# Shaping an antibody against an archaeal adenylyltransferase

The target is a protein adenylyltransferase from Archaea, or possibly one domain of it.

Target sequence: MTTQKEIIRTLRRTLPHLMATYGVKRMGLFGSFAKGTSREDSDVDILVEFKKPVGFEFIELAEYIEELLGRRVDILTSEGIKSIRFKEVASDIERSMIYV

Our starting antibody Fv: VH: QVQLQESGPGLVKPSETLSLTCTVSGGFFFTSRISWGWIRQPPGKGLEWIGSIYGGGATYYNPSLKSRVTISVDTSKNQFSLKMNSMTAADTAVYYCARLERLRDPNGGPRYILVFEYWGQGTLVTVSS VL: QSALTQPPSVSGAPGQRVAISCTGSSANIGAGNSVHWYQQLPRTAPKLLIYGNSNRPSGVPDRFSGSQSGTSASLVITGLQPEDEADYFCQSSGSNRYSAVFGTGTKVTVL

The predicted pose of the binder on its target:
């Protein structure tokens, strides 16, 4: 079973490449893996902050990370969090965040 | 539960610009699983994809419409919009906004698929003088 | 670019089997792009019926099934019911995976 520790290690090892190739400024893990409530079929939820506005689909980045982790990934941006109108949902994401 | 609602004028004069807005309740955001698009349907006819907007700002348009279509986002209002220039009678249609979902195909290998899973109710736009 | 081709209409009596074809080209369905199907009841928005050629979302009855072969896909309705009278549209990706192309649509009539 994929563990939180293994996910964080892999993301940290890959971060220099993501920063250079995709313009990633910062990444964090949230959701079930960050909360310790993950199941065998749980997706990995990742927040990504970019250095500059990007002109590519988040799908390509997500699929790259999925290949590294061997598990489904969903990527949300810091701009995406700001568009969440229900403060409880946004606060829950921010509270559970584990930065890479 | 996400809900989408189209709004805009029901009547547009030939050669003018259509502006439609989709207001999203229950969460308007982009993830690598969630994107947004516009589809139209002339009365009694089939569905035509107009365009989609993805996270990071990338847009894709139907090649037959690309020269006169723009899709944009206003995250502060939980809205995305369609602008279509140079309207003609052939553009009379019900216009739908929709949420795109990235789904894994359990039988289709490693690539994911994109489908329109949530639709608005549609708004009729008539182009007439 | 070009719409996927579907028959304009098919019909059947209650309990019968009907099939709807969706024909593309070597550039889309024949290149391995998945086909999805939408049901549109009268005066309503389309509803996802089949995705990834053959997968049913939750709540879709198992009398609906889909398949793909070569440059074509097929939706089959067995045990046809009066409420299945609707328009059905296939959809695949267009010139790239982020674009979409719909079929011409098929009206199913229950006799």
């Amino acid at each position: 079973m994929t563990t939180q520790k293994e996910i964080i290690r892999t993301l940290r090892r890959t971060l220099p490449h993501l920063m250079a190739t995709y313009g990633v400024k910062r990444m964090g893990l949230f959701g079930s893996f960050a909360k310790g409530t993950s199941r065998e079929d749980s997706d990995v939820d990742i927040l990504v902050e970019f250095k500059k506005p990007v002109g590519f689909e988040f799908i390509e980045l997500a699929e790259y990370i999925e290949e590294l982790l061997g598990r489904r990934v969903d990527i949300l941006t810091s701009e995406g969090i700001k568009s969440i109108r229900f403060k409880e949902v946004a606060s829950d994401i921010e509270r559970s965040m584990i930065y890479v | 539960q996400v809900q989408l609602q189209e709004s805009g004028p029901g009547l547009v004069k030939p050669s003018e610009t259509l502006s439609l807005t989709c207001t999203v309740s229950g969460g308007f955001f982009f993830t690598s699983r969630i994107s947004w698009g516009w589809i139209r349907q002339p009365p009694g006819k089939g569905l035509e994809w107009i365009g989609s907007i993805y996270g990071g700002g990338a847009t894709y348009y139907n090649p037959s419409l690309k020269s006169r279509v723009t899709i944009s986002v206003d995250t502060s209002k939980n809205q995305f919009s369609l602008k279509m220039n140079s309207m003609t009678a052939a553009d009379t249609a019900v216009y739908y906004c929709a949420r795109l979902e990235r789904l894994r195909d359990p039988n289709g290998g490693p690539r994911y698929i994109l489908v329109f899973e949530y639709w608005g109710q549609g708004t009729l736009v008539t182009v007439s003088s | 670019q070009s719409a996927l081709t579907q028959p304009p209409s098919v019909s059947g009596a209650p309990g019968q089997r009907v099939a709807i074809s969706c024909t593309g080209s070597s550039a889309n369905i024949g290149a391995g792009n998945s086909v999805h199907w939408y049901q549109q009841l009268p005066r309503t928005a389309p509803k996802l019926l089949i995705y990834g050629n053959s997968n049913r979302p939750s709540g879709v009855p198992d009398r609906f099934s889909g398949s793909q072969s070569g440059t074509s896909a097929s939706l089959v309705i067995t045990g046809l019911q009066p409420e299945d009278e609707a328009d059905y549209f296939c959809q695949s990706s267009g010139s790239n995976r982020y674009s979409a192309v719909f079929g011409t649509g098929t009206k199913v009539t229950v006799l």

The site on the target combines hydrophobic residues (F56, F58, I59, I84), helical glutamates (E60, E63, E66, E67) and strand residues including D43, D74 and I75. Numbering runs sequentially along each chain. Every structure and outcome here is computed rather than measured, with effects judged by comparing predicted interfaces.

Each mutant is built on the running best, initially the starting design, and its mutations carry forward only if it takes over.

## 1. Heavy-chain 35, 36 and 112

What is the verdict on heavy-chain S to A at position 35, W to L at 36 and Y to K at 112? Detrimental, by prediction.

Heavy-chain Y112 rests against target E63 and E66 and hydrogen-bonds to E66. Lysine keeps only the E63 contact. Positions 35 and 36 make no lasting contact, yet heavy-chain T31 and S32 lose hydrogen bonds to target D74, so the harm may be partly indirect.

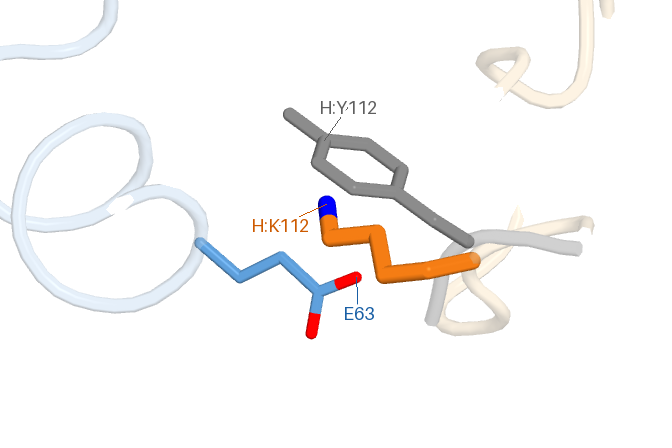
Heavy-chain Y to K at 112 near target E63, with the old binder overlaid on the new pose (old side chain gray, new orange, target blue). Only one of the repeated predictions is pictured each time, with dashes for its possible hydrogen bonds; the description keeps to bonds found in a majority of the models.

## 2. Heavy-chain 32, 33, 55 and 112

If the binder carried heavy-chain S to E at position 32, R to P at 33, G to Y at 55 and Y to K at 112, would binding strengthen? No, it is predicted to weaken sharply.

The mutant cannot be placed reliably. Originally, heavy-chain S32 pairs with the backbone of target I75, and heavy-chain R33 forms a salt bridge with target D43. Glutamate may be repelled by this acidic patch, and proline may distort the loop.

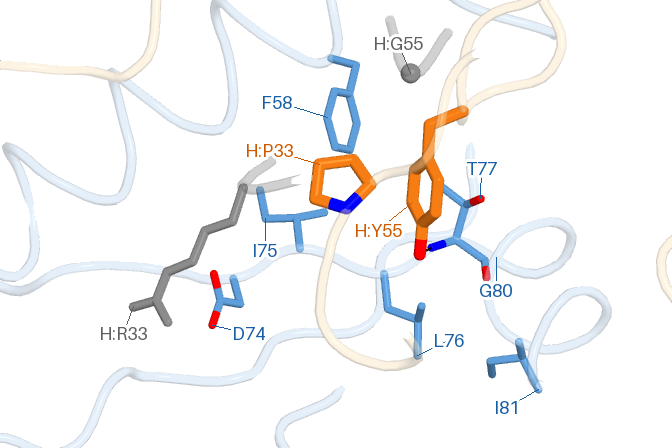
Heavy-chain G to Y at 55 and R to P at 33, with target F58, D74 and I75.

## 3. Heavy-chain 35 and 100

What would you predict for heavy-chain S to A at position 35 and L to I at 100? Probably much weaker engagement.

Neither position holds the target, before or after. Elsewhere, heavy-chain S32 and R33 lose hydrogen bonds to target D74, while heavy-chain Y54 and R104 gain contacts with target F56 and E67, respectively. The mutations may shift the loops.

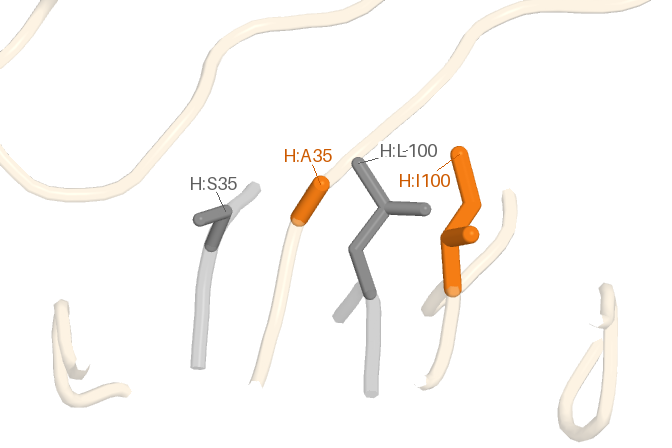
Heavy-chain S to A at 35 and L to I at 100, with no target residue close enough to draw.

## 4. Heavy-chain 28, 33, 55 and 56

Does binding get worse or better with heavy-chain F to Y at position 28, R to H at 33, G to T at 55 and G to A at 56? Much worse, the prediction says.

No dependable pose emerges. Histidine, shorter and mostly neutral, is unlikely to preserve arginine's salt bridge to target D43. Both glycines skim the target around F56 and F58, where side chains may not fit.

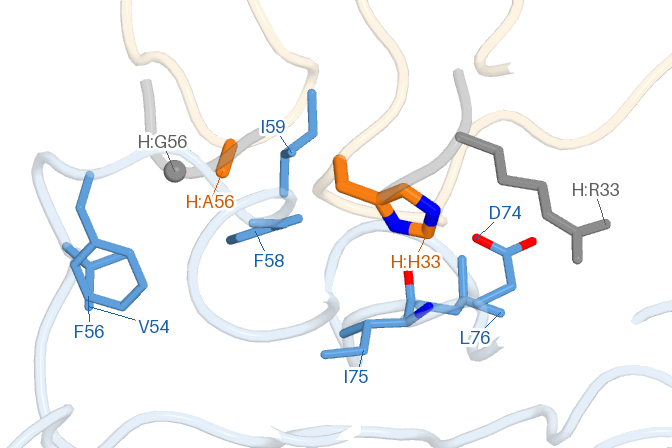
Heavy-chain R to H at 33 and G to A at 56, overlaid on the earlier pose near target F56, F58 and D74.

## 5. Heavy-chain 28, 36 and 60

Your verdict on heavy-chain F to P at position 28, W to L at 36 and Y to S at 60? Beneficial, as modelled, and this becomes the running best.

Position 28 loses its backbone hydrogen bond to target S83, and position 60 gives up target E57, now only brushing F56. Meanwhile, heavy-chain Y54 settles against target F56. That aromatic packing may outweigh the losses, though no single mutation can take credit.

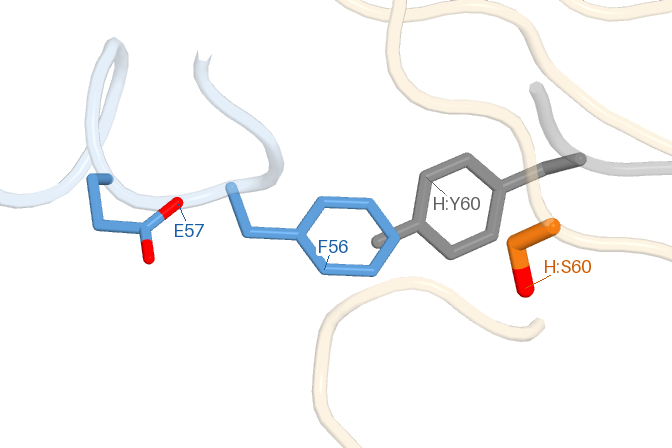
Heavy-chain Y to S at 60, beside target F56 and E57.

## 6. Heavy-chain 55, light-chain 97 and 98

Would binding strengthen with heavy-chain G to N at position 55, plus light-chain R to K at 97 and Y to V at 98? No, it is expected to weaken greatly.

In the running best, light-chain R97 bridges target E60 and E63, while light-chain Y98 covers target F56 and I59 and hydrogen-bonds to E60. Valine lacks both ring and hydroxyl, a plausible cost, but the mutant's placement is too uncertain to tell.

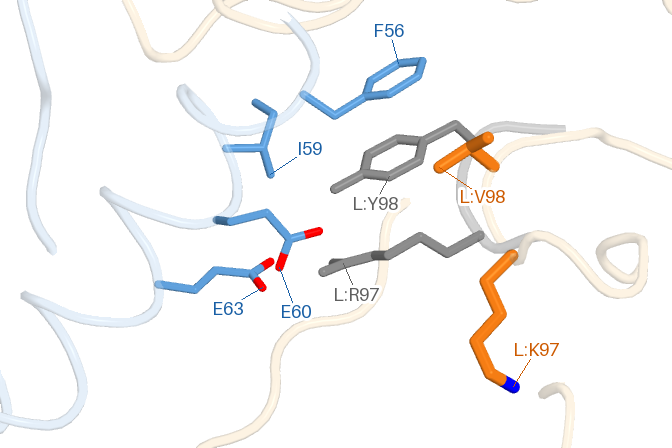
Light-chain Y to V at 98 and R to K at 97, overlaid on the earlier pose near target F56, I59, E60 and E63.

## 7. Heavy-chain 55, 102, 110 and 111

What follows from heavy-chain G to F at position 55, R to K at 102, P to N at 110 and R to Y at 111? Engagement is predicted to be far weaker.

Lysine keeps the salt bridge to target E66 and touches E63, but loses the hydrogen bonds to R72 and V73. The new phenylalanine meets target F58, and positions 110 and 111 lose only glancing contacts. Lost hydrogen bonding or bulk at 55 could be responsible.

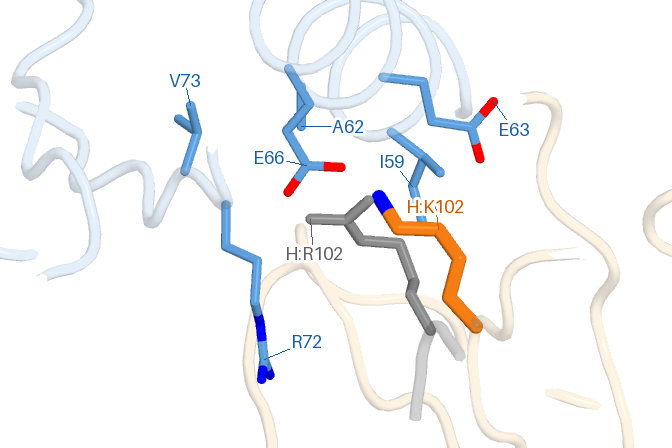
Heavy-chain R to K at 102, among target E63, E66, R72 and V73.

## 8. Heavy-chain 30, 55 and 101

Can you tell whether binding gets worse or better with heavy-chain F to L at position 30, G to F at 55 and E to Y at 101? Far worse, as computed.

Heavy-chain F55 lies against target F58 and T77, heavy-chain Y101 hydrogen-bonds to target R72, and position 30 stays uninvolved. These gains do not explain the result, although losing glycine's flexibility might.

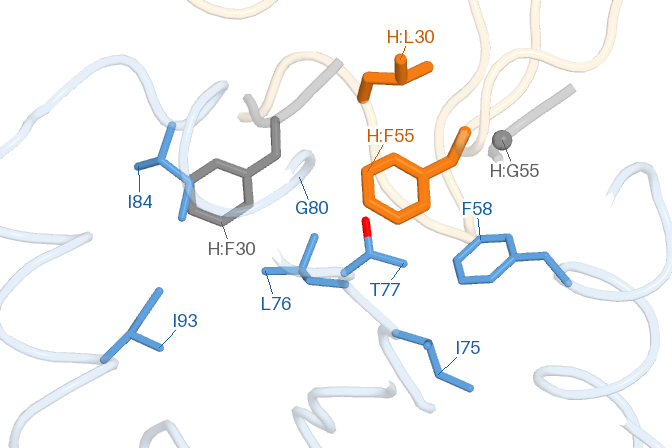
Heavy-chain G to F at 55 and F to L at 30, with target F58, T77 and I84.

## 9. Heavy-chain 28, 109, 112 and 114

How would you judge heavy-chain P to F at position 28, G to S at 109, Y to K at 112 and L to I at 114? Beneficial, by prediction, giving a new running best.

The restored phenylalanine reaches target V89. Lysine stays against target E63 and replaces tyrosine's hydrogen bond to E66 with a salt bridge, absent in mutant 1. Positions 109 and 114 make no stable contact. Charge pairing plausibly helps, but seems to depend on its surroundings.

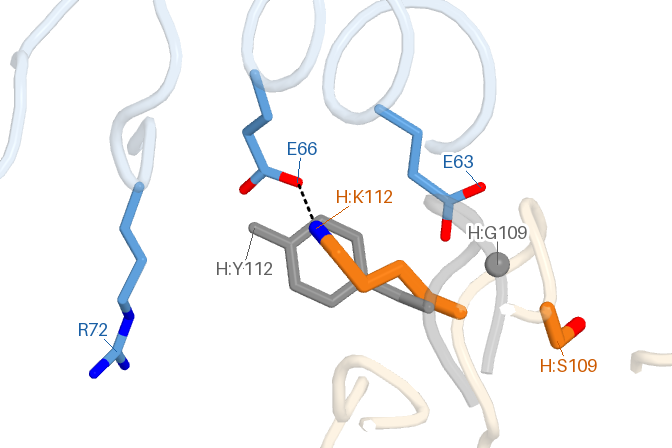
Heavy-chain Y to K at 112 and G to S at 109, with target E63, E66 and R72.

## 10. Heavy-chain 33, light-chain 97

If the binder carried heavy-chain R to L at position 33 and light-chain R to S at 97, would it hold tighter? No, modelled binding falls steeply.

Heavy-chain R33 forms salt bridges with target D43 and D74, and light-chain R97 with target E60 and E63. Leucine merely grazes target I75, serine finds no partner, and the pose shifts. The arginines appear to anchor the binder on separate acidic patches.

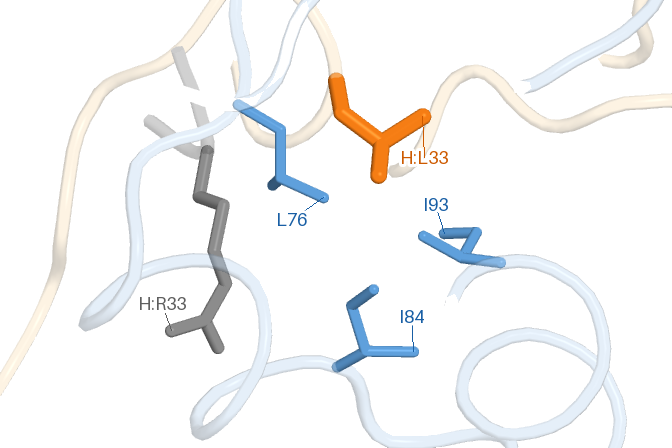
Heavy-chain R to L at 33, with the old binder overlaid on the new pose and target L76, I84 and I93 drawn.

## 11. Heavy-chain 32 and 60

What do you expect from heavy-chain S to G at position 32 and S to T at 60? Predicted engagement is weaker.

Glycine loses serine's packing and hydrogen bonds with target I75 and scarcely reaches F58, perhaps because the loop loosens. Heavy-chain T31 also releases target D74, and gains such as heavy-chain F30 against target I93 apparently fail to compensate. Position 60 still just skims target F56.

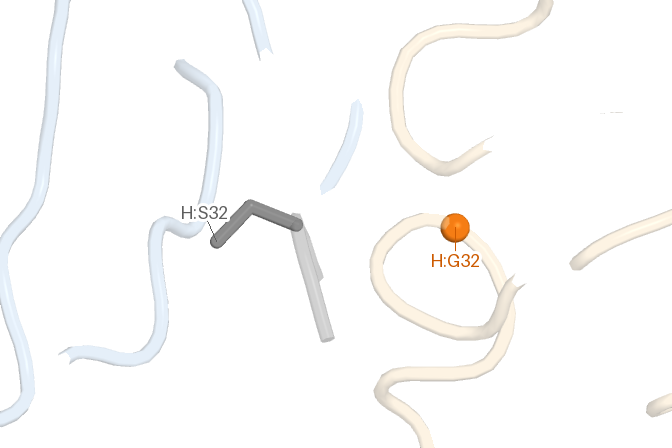
Heavy-chain S to G at 32, with the old binder overlaid on the new pose and no target residue close enough to draw.

## 12. Heavy-chain 35 and 100

On the present running best, is binding worse or better with heavy-chain S to A at position 35 and L to I at 100? Better, the prediction says, and both mutations carry forward.

Neither new residue steadily contacts the target, but heavy-chain R102 gains packing against target I59. Why the reversal from mutant 3? Perhaps there is less to lose, since heavy-chain S32 already lacks its hydrogen bonds to target D74.

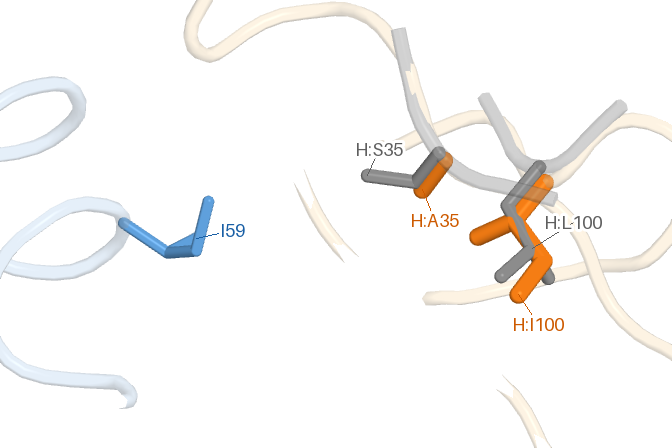
Heavy-chain S to A at 35 and L to I at 100, near target I59.

## 13. Heavy-chain 29 and 110

And the verdict on heavy-chain F to L at position 29 and P to E at 110? About neutral, as computed, so the running best stays.

Phenylalanine spans target I84, V89 and I93, whereas the smaller leucine reaches only I84. Glutamate drops proline's contact with target E67. These contacts may be dispensable, or the two effects may offset each other.

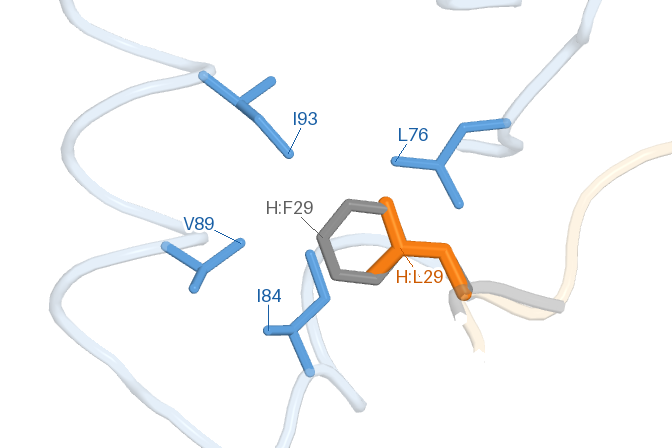
Heavy-chain F to L at 29, with target L76, I84, V89 and I93.

## 14. Heavy-chain 59 and 110

Would heavy-chain T to F at position 59 and P to L at 110 strengthen binding? No, a large weakening is predicted.

Local contacts do not explain it: position 59 still brushes target F56, and 110 still meets E67. Elsewhere, heavy-chain R111 loses its salt bridge to target E60 and heavy-chain T75 its hydrogen bond to target S83, though heavy-chain S32 regains one to target D74. This suggests an indirect cost.

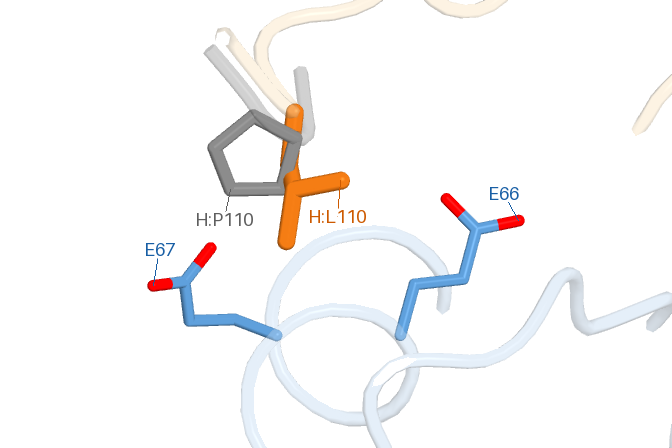
Heavy-chain P to L at 110 near target E66 and E67, with the old binder overlaid on the new pose.

## 15. Heavy-chain 32, 56, 59 and 112

What would you predict for heavy-chain S to R at position 32, G to N at 56, T to N at 59 and K to L at 112? Probably far weaker engagement.

Without a trustworthy pose, we reason from the old contacts. Arginine may crowd the spot where serine meets target F58 and I75, and leucine cannot form lysine's salt bridge to target E66.

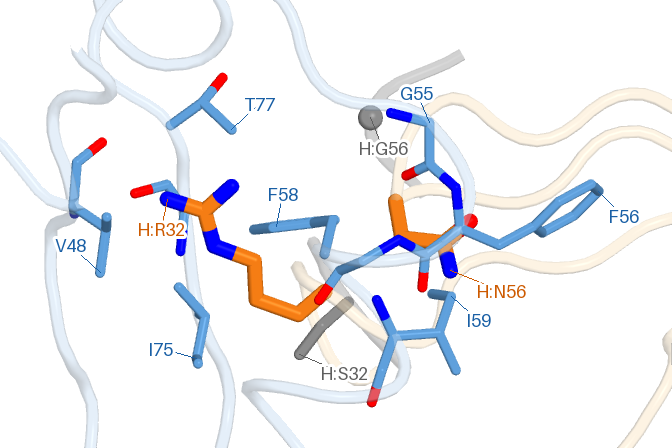
Heavy-chain S to R at 32 and G to N at 56, overlaid on the earlier pose near target F56, F58 and I75.

## 16. Heavy-chain 54 and 58

Does binding get worse or better with heavy-chain Y to A at position 54 and A to Y at 58? Much worse, as modelled.

Heavy-chain Y54 covers target F56 and I59, while heavy-chain A58 fits against target G55 and F56. Swapping large and small may leave a gap and a clash, though the mutant's position remains unresolved.

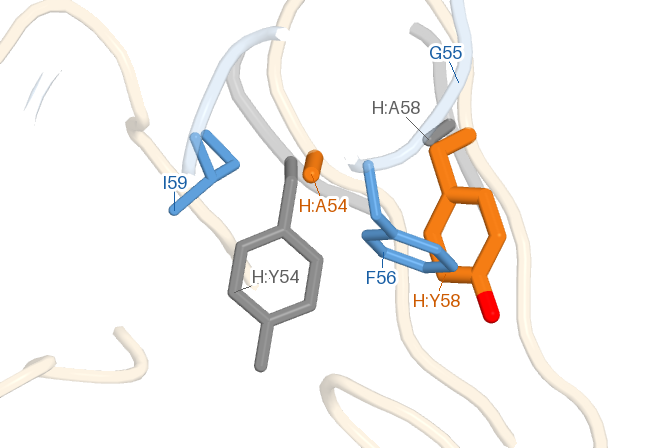
Heavy-chain A to Y at 58 and Y to A at 54, overlaid on the earlier pose near target G55, F56 and I59.

## What does this target want?

The overall best is mutant 12, predicted to bind far better than the start. It differs by heavy-chain A35, L36, S60, I100, S109, K112 and I114.

Its sequence: VH: QVQLQESGPGLVKPSETLSLTCTVSGGFFFTSRIALGWIRQPPGKGLEWIGSIYGGGATSYNPSLKSRVTISVDTSKNQFSLKMNSMTAADTAVYYCARIERLRDPNGSPRKIIVFEYWGQGTLVTVSS VL: QSALTQPPSVSGAPGQRVAISCTGSSANIGAGNSVHWYQQLPRTAPKLLIYGNSNRPSGVPDRFSGSQSGTSASLVITGLQPEDEADYFCQSSGSNRYSAVFGTGTKVTVL

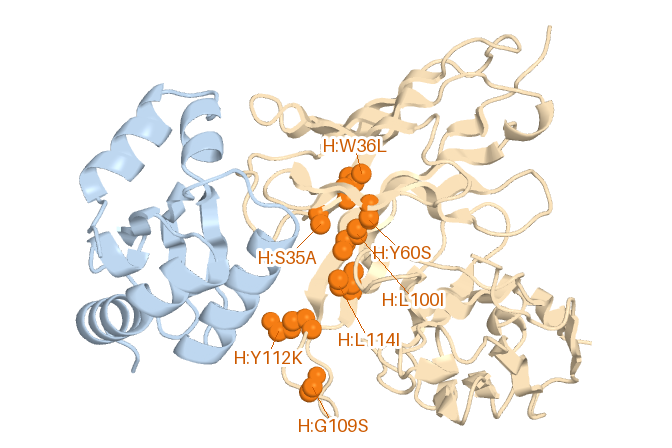
The final complex, with the target pale blue, the binder pale orange and side chains that differ from the start as orange spheres.

The predictions favor positive charge facing the target's acids. Heavy-chain R33 pairs with target D43 and D74, while heavy-chain R102, R111 and K112 and light-chain R97 share target E60, E63 and E66. They also favor small polar residues, heavy-chain T31 and S32, along the target strand at D74 and I75. Aromatic rings, heavy-chain Y54 and light-chain Y98, suit target F56 and I59. Heavy-chain F29 covers the patch around target I84, but seems more tolerant of change.

The predictions disfavor removing the anchoring arginines, replacing heavy-chain S32, or enlarging heavy-chain G55, G56 and A58, although each lesson is inferred from combined mutations. Residues without direct contacts are best judged in context, since the same pair of mutations can lower predicted binding in one design and raise it in another.